# Single replacements in a nanobody against TnpV

The surface covered by this nanobody (VHH) was a largely helical patch of the TnpV protein from Bacillota. It comprised a helix bearing charged, polar and aliphatic side chains, a loop containing methionine and acidic residues, and the helix that followed. All structures and binding effects described here were predicted by computation, and none was measured in a laboratory.

Target sequence: MRTEPLMNFSYRQGENGMMYPELQISENPQTDRMPVGRYGKLWKEYMMEKHPHRLSELVAQGKVKEVILKVDEEAEQRKERLIQQFLLKQPMPDTEDTMERAGHMNSLTKQAEEIVLDELVMKVR

Starting nanobody sequence: QVQLVESGGGVVQPGRSLRLSCAASGETSFFIMTGWYRQAPGKQRELVARIYTVTGQTNYADSVKGRFTISRDNSKNTMYLQMNSLKPEDTAVYYCAAETYGSHSGLTLHWGQGTQVTVSS

Computed backbone of the complex, before any changes:
């Protein structure tokens, strides 16, 4: 049982109806930024909630940290490749407006995260 | 942290050519685009040329189209600007720029320190 989350997340509904954590960027990056390794932490929370007996086996084997690091690595690599694929279909707009350019990248990143969470993070290991 | 170092600037006569180089080093991220900007005295910094990493699409300022060519050598992590048929109005400090995107840092534009190009008789 967990009494308090390790990180603050907001959630959004994806195109398939599933609820996905939404990574937030704040004006105070020290308190609200998600550190490297957030996907592994999300995986562990998923396992605590949905597969606690399997997580207990991994704890007993001393493998939890290894799996967390593997999830982090796989998720970040997949996300980068998806964003590159999305940029082929939806190129960066031809503008000098920083807000418009950032919005484009944020939109593609949210789309990529939905896939990564479903394919790699919310999965039993 | 990304670091950008320009080279190749100098003083040349009108009609001549120069090739600028920009070497990227340090912590490397996925680059959205790389490009060249310039700033003449008393004027705002303006885009000269850029190239997008994924599509290879290029954009040029109207004033340099047909004369300048941007290119990239991924094996050396280096970008080039070939400047042909130089004119006095091309006189400026030229800055290399690279745009990165990260989940935590967002979209970030990195700048070199600049290299002077002077076109005069």
């Amino acid at each position: 049982m967990r009494t308090e989350p390790l990180m603050n997340f907001s959630y959004r509904q994806g195109e398939n109806g599933m609820m996905y954590p939404e990574l937030q960027i704040s004006e105070n990056p020290q308190t609200d930024r998600m550190p490297v390794g957030r996907y592994g932490k999300l995986w562990k929370e998923y396992m605590m909630e949905k597969h606690p007996h399997r997580l207990s086996e991994l704890v007993a084997q001393g493998k939890v940290k290894e799996v967390i690091l593997k999830v982090d690595e796989e998720a970040e690599q997949r996300k980068e490749r998806l964003i590159q694929q999305f940029l082929l279909k939806q190129p960066m707009p031809d503008t000098e407006d920083t807000m418009e350019r950032a919005g484009h990248m944020n939109s593609l990143t949210k789309q990529a995260e939905e896939i990564v969470l479903d394919e790699l993070v919310m999965k039993v290991r | 942290q990304v670091q950008l170092v320009e080279s190749g600037g100098g003083v040349v006569q009108p009609g001549r050519s120069l090739r600028l180089s920009c070497a990227a080093s340090g912590e490397t991220s996925f680059f959205i685009m790389t490009g060249w900007y310039r700033q003449a005295p008393g004027k705002q910094r303006e885009l000269v040329a850029r190239i997008y990493t994924v599509t290879g699409q290029t954009n040029y300022a109207d004033s340099v189209k047909g004369r300048f060519t941007i290119s990239r050598d991924n094996s050396k992590n280096t970008m080039y600007l070939q400047m042909n048929s130089l004119k006095p109005e091309d006189t400026a400090v030229y800055y290399c720029a690279a745009e990165t995107y990260g989940s935590h840092s967002g979209l970030t534009l990195h700048w070199g320190q600049g290299t002077q190009v002077t076109v005069s008789s």

Residues were numbered sequentially along each chain, not by an antibody scheme. Each trial made one replacement in the current lead, meaning the best design up to that point, and was compared with it.

## 1. Arginine in place of Ser103

With arginine in place of Ser103 in the binder's CDR3 loop, predicted binding improved. The serine had formed a hydrogen bond with target Lys79. The arginine instead made a salt bridge with target Glu73 and lay against target Glu76. A long, positively charged side chain probably suited this acidic stretch of helix. The variant became the current lead.

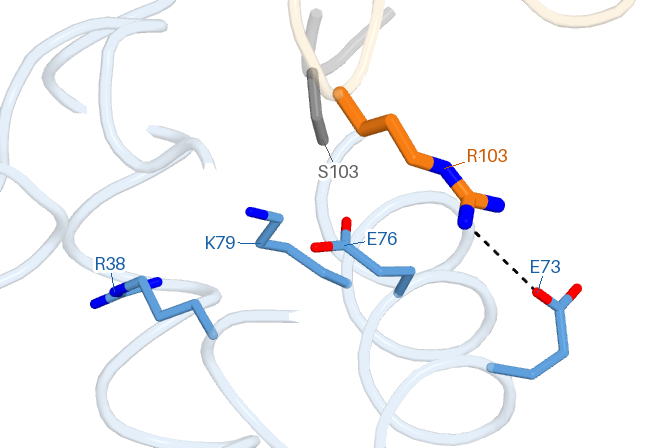
Arginine (orange) in place of binder Ser103 (gray), with target Arg38, Glu73, Glu76 and Lys79 in blue. Dashes in these pictures mark polar contacts in a single prediction; the text goes by what most predictions agree on, which may be fewer bonds.

## 2. Leucine in place of Gly106

In short, leucine in place of Gly106 in CDR3 was predicted to leave binding about the same. Neither residue kept a lasting contact with the target, so the added nonpolar bulk apparently went unused. The binder shifted and its Tyr101 gained a hydrogen bond to the backbone of target Met105, without net benefit. The replacement was not carried forward.

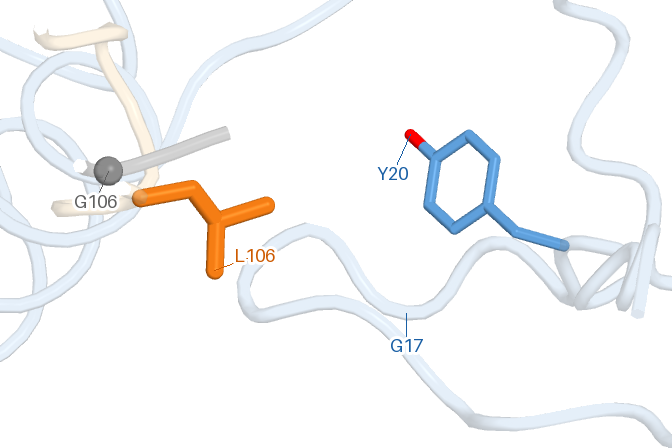
Leucine in place of binder Gly106, with target Gly17 and Tyr20.

## 3. Asparagine in place of Phe30

By the model's reckoning, the variant with asparagine in place of Phe30 in CDR1 was a far weaker binder than the current lead. The phenylalanine ring had rested against target Glu80, Ile83 and Gln84. The variant could not be placed reliably on the target, so its contacts were unknown. A small polar amide was probably a poor cover for the isoleucine and the carbon stems of its neighbors. Phe30 was retained.

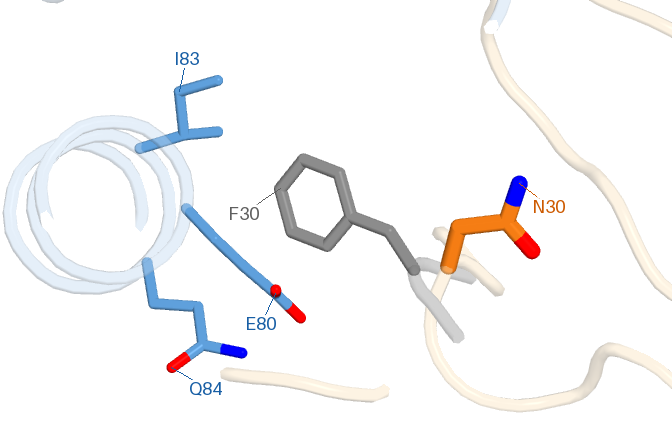
Asparagine in place of binder Phe30, with target Glu80, Ile83 and Gln84.

## 4. Glutamate in place of Phe30

Glutamate in place of Phe30 lowered the binder's predicted affinity. The new side chain kept none of the ring's contacts with target Glu80, Ile83 and Gln84. In the altered pose, binder Thr55 met target Leu88, but binder Arg103 lost its salt bridge with target Glu73. Repulsion from target Glu80 may have contributed, although lost packing was the simpler explanation, since neutral asparagine had also fared badly. The current lead stood.

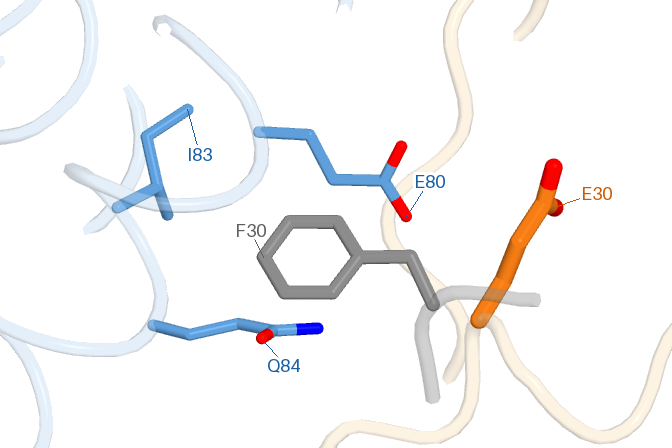
Glutamate in place of binder Phe30, with target Glu80, Ile83 and Gln84.

## 5. Serine in place of Phe30

With serine in place of binder Phe30, modelled binding weakened. Serine found no stable partner where the ring had covered target Glu80, Ile83 and Gln84. As the binder moved, its Ile32 reached target Met92, but its Tyr101 lost a hydrogen bond to target Thr109. Binder Arg103 left target Glu73 and Glu76 and approached the similarly charged target Arg38. Together, the replacements at position 30 suggested a need for a large nonpolar side chain, and phenylalanine stayed.

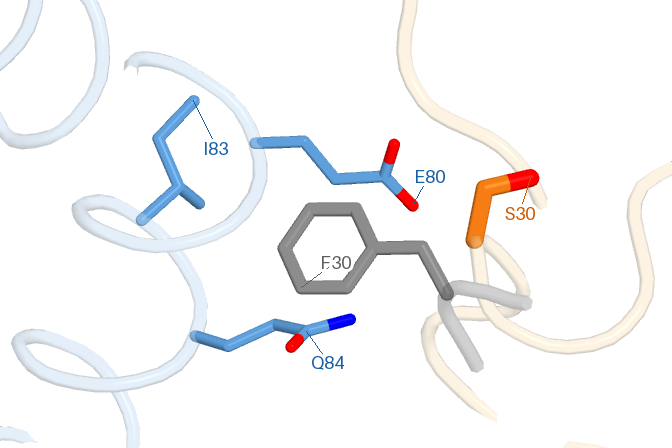
Serine in place of binder Phe30, with target Glu80, Ile83 and Gln84.

## 6. Proline in place of Tyr101

The prediction for proline in place of Tyr101 in CDR3 was, in brief, worse binding. The tyrosine had lain against target Ile83, Met105 and Thr109 and hydrogen-bonded to the threonine, whereas proline only grazed Met105. In the shifted pose, binder Arg103 lost target Glu73 and Glu76. New contacts, from binder Ile32 to target Met92 and from the backbone of binder Gly106 to target Asn106, did not compensate. Proline probably cost packing surface and may also have constrained the loop. It was not kept.

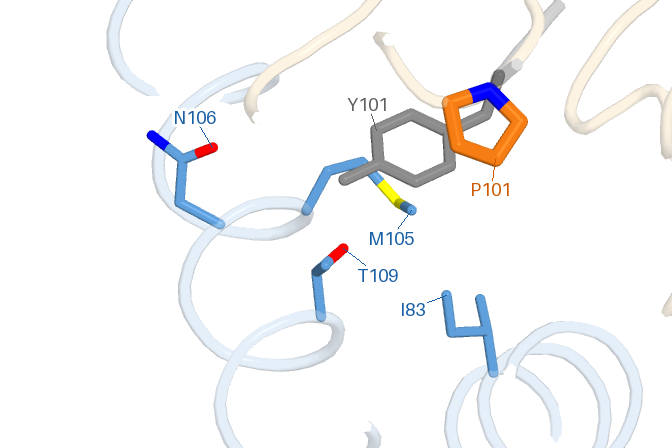
Proline in place of binder Tyr101, with target Ile83, Met105, Asn106 and Thr109.

## 7. Tryptophan in place of Glu99

As modelled, the variant with tryptophan in place of Glu99 in CDR3 bound far more weakly than the current lead. The glutamate had formed a salt bridge with target Arg101, and no trustworthy arrangement of the complex emerged for the variant. Tryptophan removed the complementary charge and added a bulky ring, either of which could have disrupted this region. Glu99 was retained.

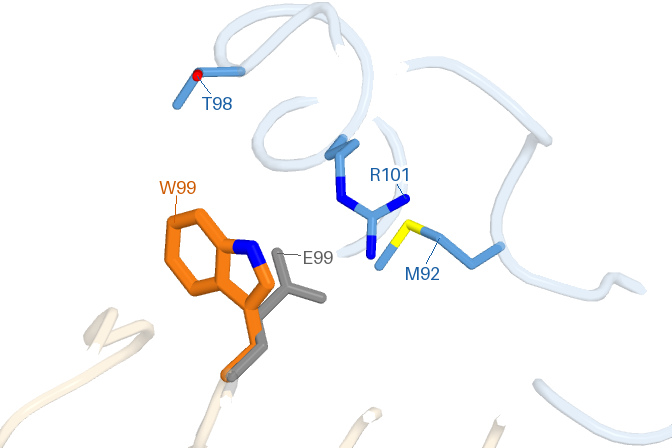
Tryptophan in place of binder Glu99, with the variant laid onto the earlier design's pose beside target Met92, Thr98 and Arg101.

## 8. Glycine in place of Arg50

Glycine in place of Arg50 in CDR2 reduced the binder's computed affinity. The arginine had formed salt bridges with Asp94 and Glu96 in the target's loop, while glycine had no side chain to offer. The binder repositioned, and its Tyr101 traded the hydrogen bond to target Thr109 for contact with target Asn106. Its Arg103 moved from target Glu73 and Glu76 to pair with target Glu113, near target Arg38. The loop salt bridges appeared to outweigh the cost of holding Arg50 near the positive target Arg101. The current lead was unchanged.

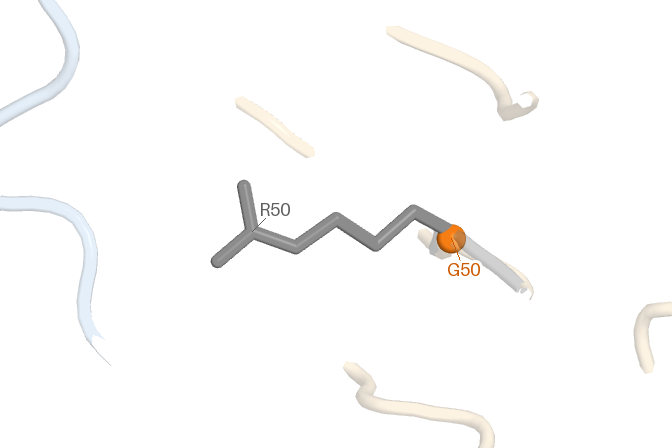
Glycine in place of binder Arg50, with the old binder laid onto the new pose.

## 9. Alanine in place of Ser105

With alanine in place of Ser105 in CDR3, predicted binding held steady. Neither side chain engaged the target consistently, which suggested that the hydroxyl was dispensable. The pose changed and binder Arg103 lost its salt bridge with target Glu73, so that bridge alone did not appear decisive. Serine remained in the current lead.

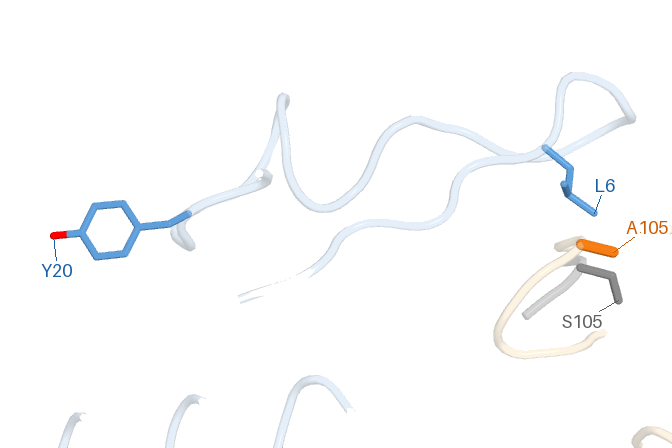
Alanine in place of binder Ser105, with target Leu6 and Tyr20.

## 10. Phenylalanine in place of Ile32

For phenylalanine in place of Ile32 in CDR1, the expected result was far worse binding. The isoleucine had sat against target Met105, whereas the variant yielded no dependable pose from which to read contacts. Both side chains are hydrophobic, so size or shape was the likelier problem, with the rigid ring perhaps too large for the space. The replacement was dropped.

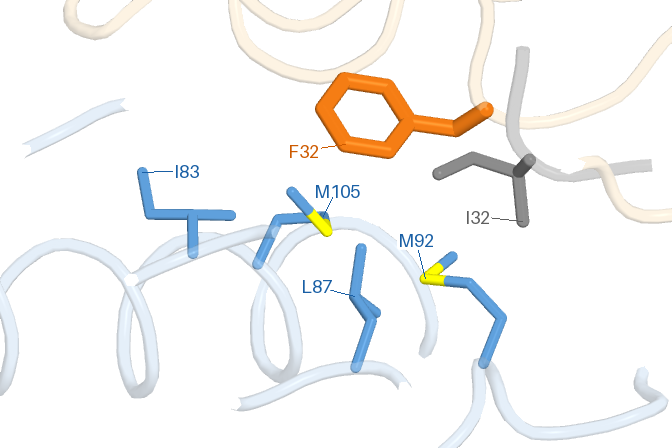
Phenylalanine in place of binder Ile32, with target Ile83, Leu87, Met92 and Met105.

## 11. Phenylalanine in place of Tyr52

The model rated the variant with phenylalanine in place of Tyr52 in CDR2 a weaker binder than the current lead. The ring still lay against target Met92, but the hydrogen bond to target Arg101 disappeared and the pose shifted. Because these side chains differ only by a hydroxyl, the result pointed to that hydrogen bond as a useful contact. Tyrosine was kept.

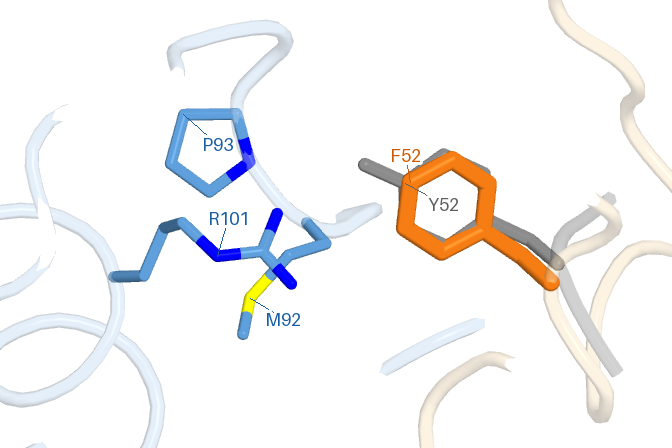
Phenylalanine in place of binder Tyr52, with target Met92, Pro93 and Arg101.

## 12. Aspartate in place of Glu99

Aspartate in place of Glu99 in CDR3 lowered predicted affinity. The salt bridge with target Arg101 survived, but the binder moved. Its Tyr52 lost the hydrogen bond to that arginine, its Phe30 parted from target Glu80, and its Tyr101 parted from target Met105. Aspartate is one methylene shorter, and preserving the bridge may have pulled these contacts out of register. Charge alone was evidently insufficient, and glutamate stayed.

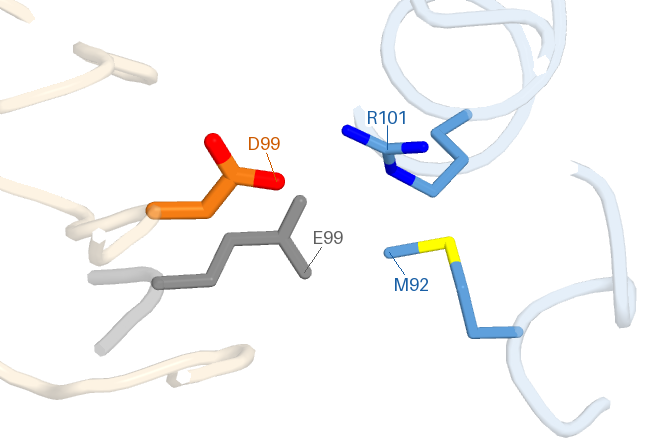
Aspartate in place of binder Glu99, with target Met92 and Arg101.

## 13. Tyrosine in place of Leu107

With tyrosine in place of Leu107 in CDR3, predicted binding improved greatly. The leucine had touched target Arg101 and Ala102, while the tyrosine covered target Ala102 and Met105. A flat ring plausibly fitted well over the small alanine and beside the flexible methionine.

The binder also settled differently. Its Ser29 came against target Glu80 and hydrogen-bonded to it, and its Ile32 reached target Met92, although its Tyr101 gave up contact with target Met105 and the hydrogen bond to target Thr109. The gain may therefore have reflected the new pose as well as the ring's own packing. This variant, which also carried Arg103, became the current lead.

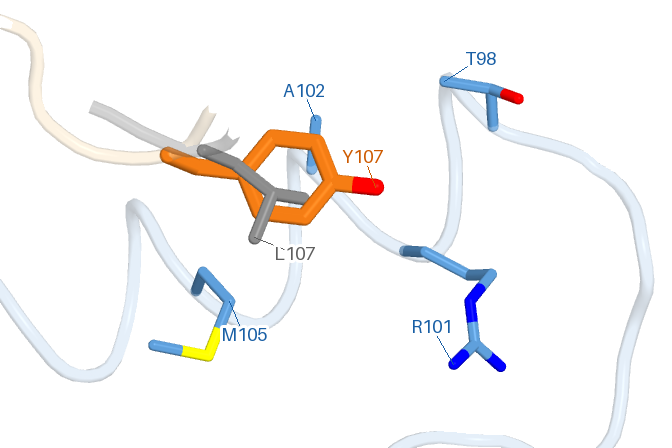
Tyrosine in place of binder Leu107, with target Thr98, Arg101, Ala102 and Met105.

## 14. Isoleucine in place of Val54

Put briefly, isoleucine in place of Val54 in CDR2 brought no clear change in predicted binding. Valine had contacted target Gln84 and Leu88, and isoleucine kept both while extending to target Leu87. The site seemed to accommodate the larger branched side chain without rewarding the extra contact. The current lead kept valine.

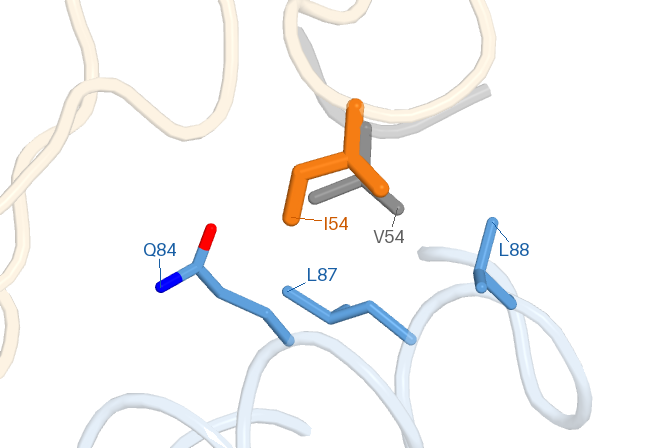
Isoleucine in place of binder Val54, with target Gln84, Leu87 and Leu88.

## 15. Threonine in place of Tyr107

By the model's estimate, the variant with threonine in place of Tyr107 in CDR3 was a much weaker binder than the current lead. The ring that had covered target Ala102 and Met105 was gone, and the binder's position became too uncertain to assign contacts. Threonine offered a hydroxyl but little reach. Taken with leucine, it suggested that this position depended on a broad packing surface. Tyr107 was retained.

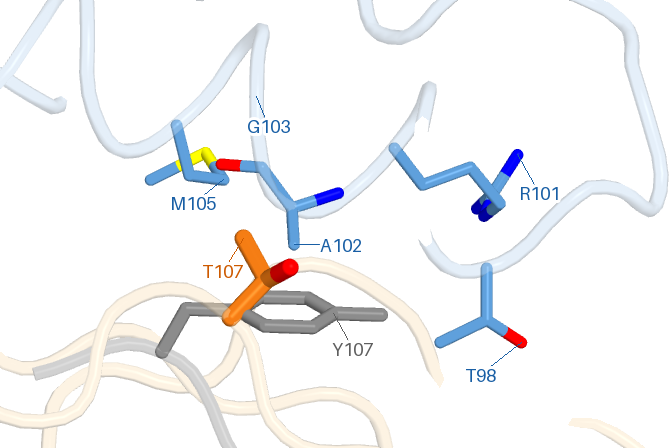
Threonine in place of binder Tyr107, with the variant laid onto the earlier design's pose beside target Thr98, Arg101, Ala102, Gly103 and Met105.

## 16. Valine in place of His104

Valine in place of His104 in CDR3 left computed affinity essentially unchanged. Although the pose shifted, neither residue made a persistent contact with the target, which probably explained the tolerance for such different chemistry. The replacement was not adopted.

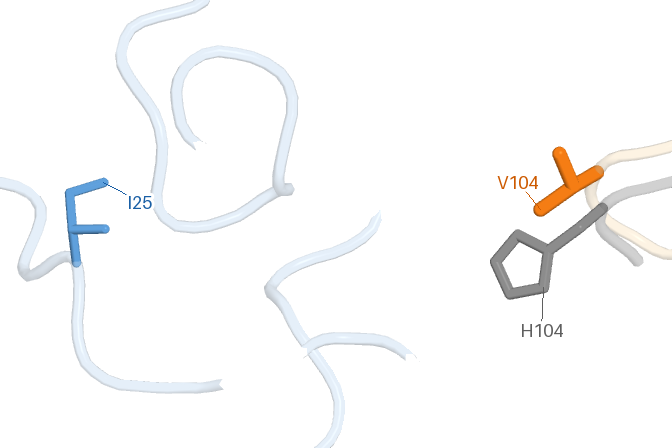
Valine in place of binder His104, with target Ile25.

## 17. Arginine in place of Ser29

With arginine in place of Ser29 in CDR1, modelled binding weakened sharply. Serine had nestled against target Glu80 and hydrogen-bonded to it, but arginine formed no lasting contact despite its complementary charge. Binder Phe30 exchanged target Ile83 for Leu87, and binder Tyr101 exchanged target Glu80 for Thr109. The long side chain probably could not use a site suited to a short hydrogen-bond donor. Serine was kept.

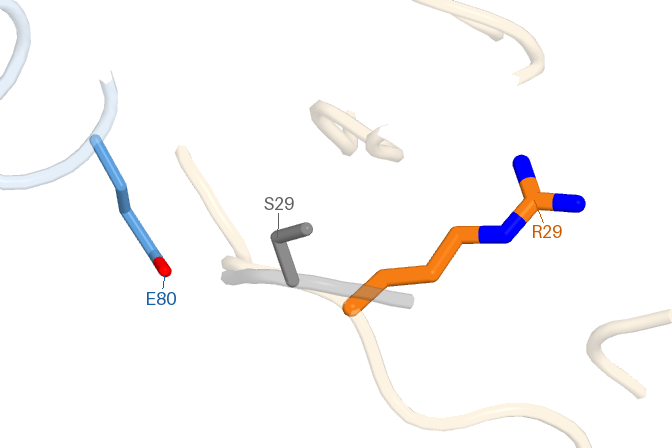
Arginine in place of binder Ser29, with target Glu80.

## The resulting design

The best design overall was that of trial 13, with arginine in place of Ser103 and tyrosine in place of Leu107. It was predicted to bind far better than the starting nanobody, and its interface was modelled with confidence.

Final nanobody sequence: QVQLVESGGGVVQPGRSLRLSCAASGETSFFIMTGWYRQAPGKQRELVARIYTVTGQTNYADSVKGRFTISRDNSKNTMYLQMNSLKPEDTAVYYCAAETYGRHSGYTLHWGQGTQVTVSS

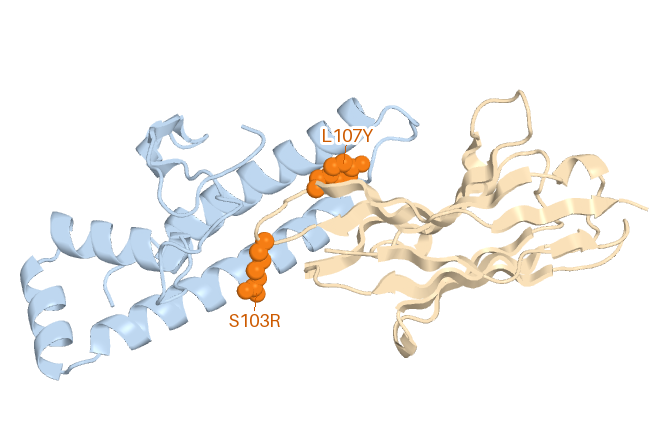
The whole final complex, with the target in pale blue, the binder in pale orange and the side chains that differ from the start as orange spheres.

## What TnpV wanted from a binder

Along the first helix of the site, the predictions favored aromatic packing flanked by polar contacts. In the final design, binder Phe30 covered target Glu80, Ile83 and Gln84, while binder Tyr101 lay against target Glu80 and Ile83 and hydrogen-bonded to target Lys79. The acidic surface suited a long cation at binder position 103, which paired with target Glu73 and Glu80, but a small hydrogen-bond donor at position 29. Either valine or isoleucine served at binder position 54, beside target Leu88.

Across the loop and the following helix, the predictions favored matched charge and reach. Binder Arg50 paired with target Asp94 and Glu96, and the untested framework residue Tyr37 hydrogen-bonded to the latter. Target Arg101 was best met by glutamate at binder position 99 and a tyrosine hydroxyl at position 52. Around target Met105, the preferred binder residues were a broad aromatic at position 107 and the more compact isoleucine at position 32.

Replacements at binder positions 104 to 106 made little predicted difference. The changes to avoid, according to the predictions, were smaller polar residues at positions 30 and 107, proline at 101, added bulk at 29, 32 or 99, a shorter acid at 99, and removal of the Arg50 side chain or the Tyr52 hydroxyl.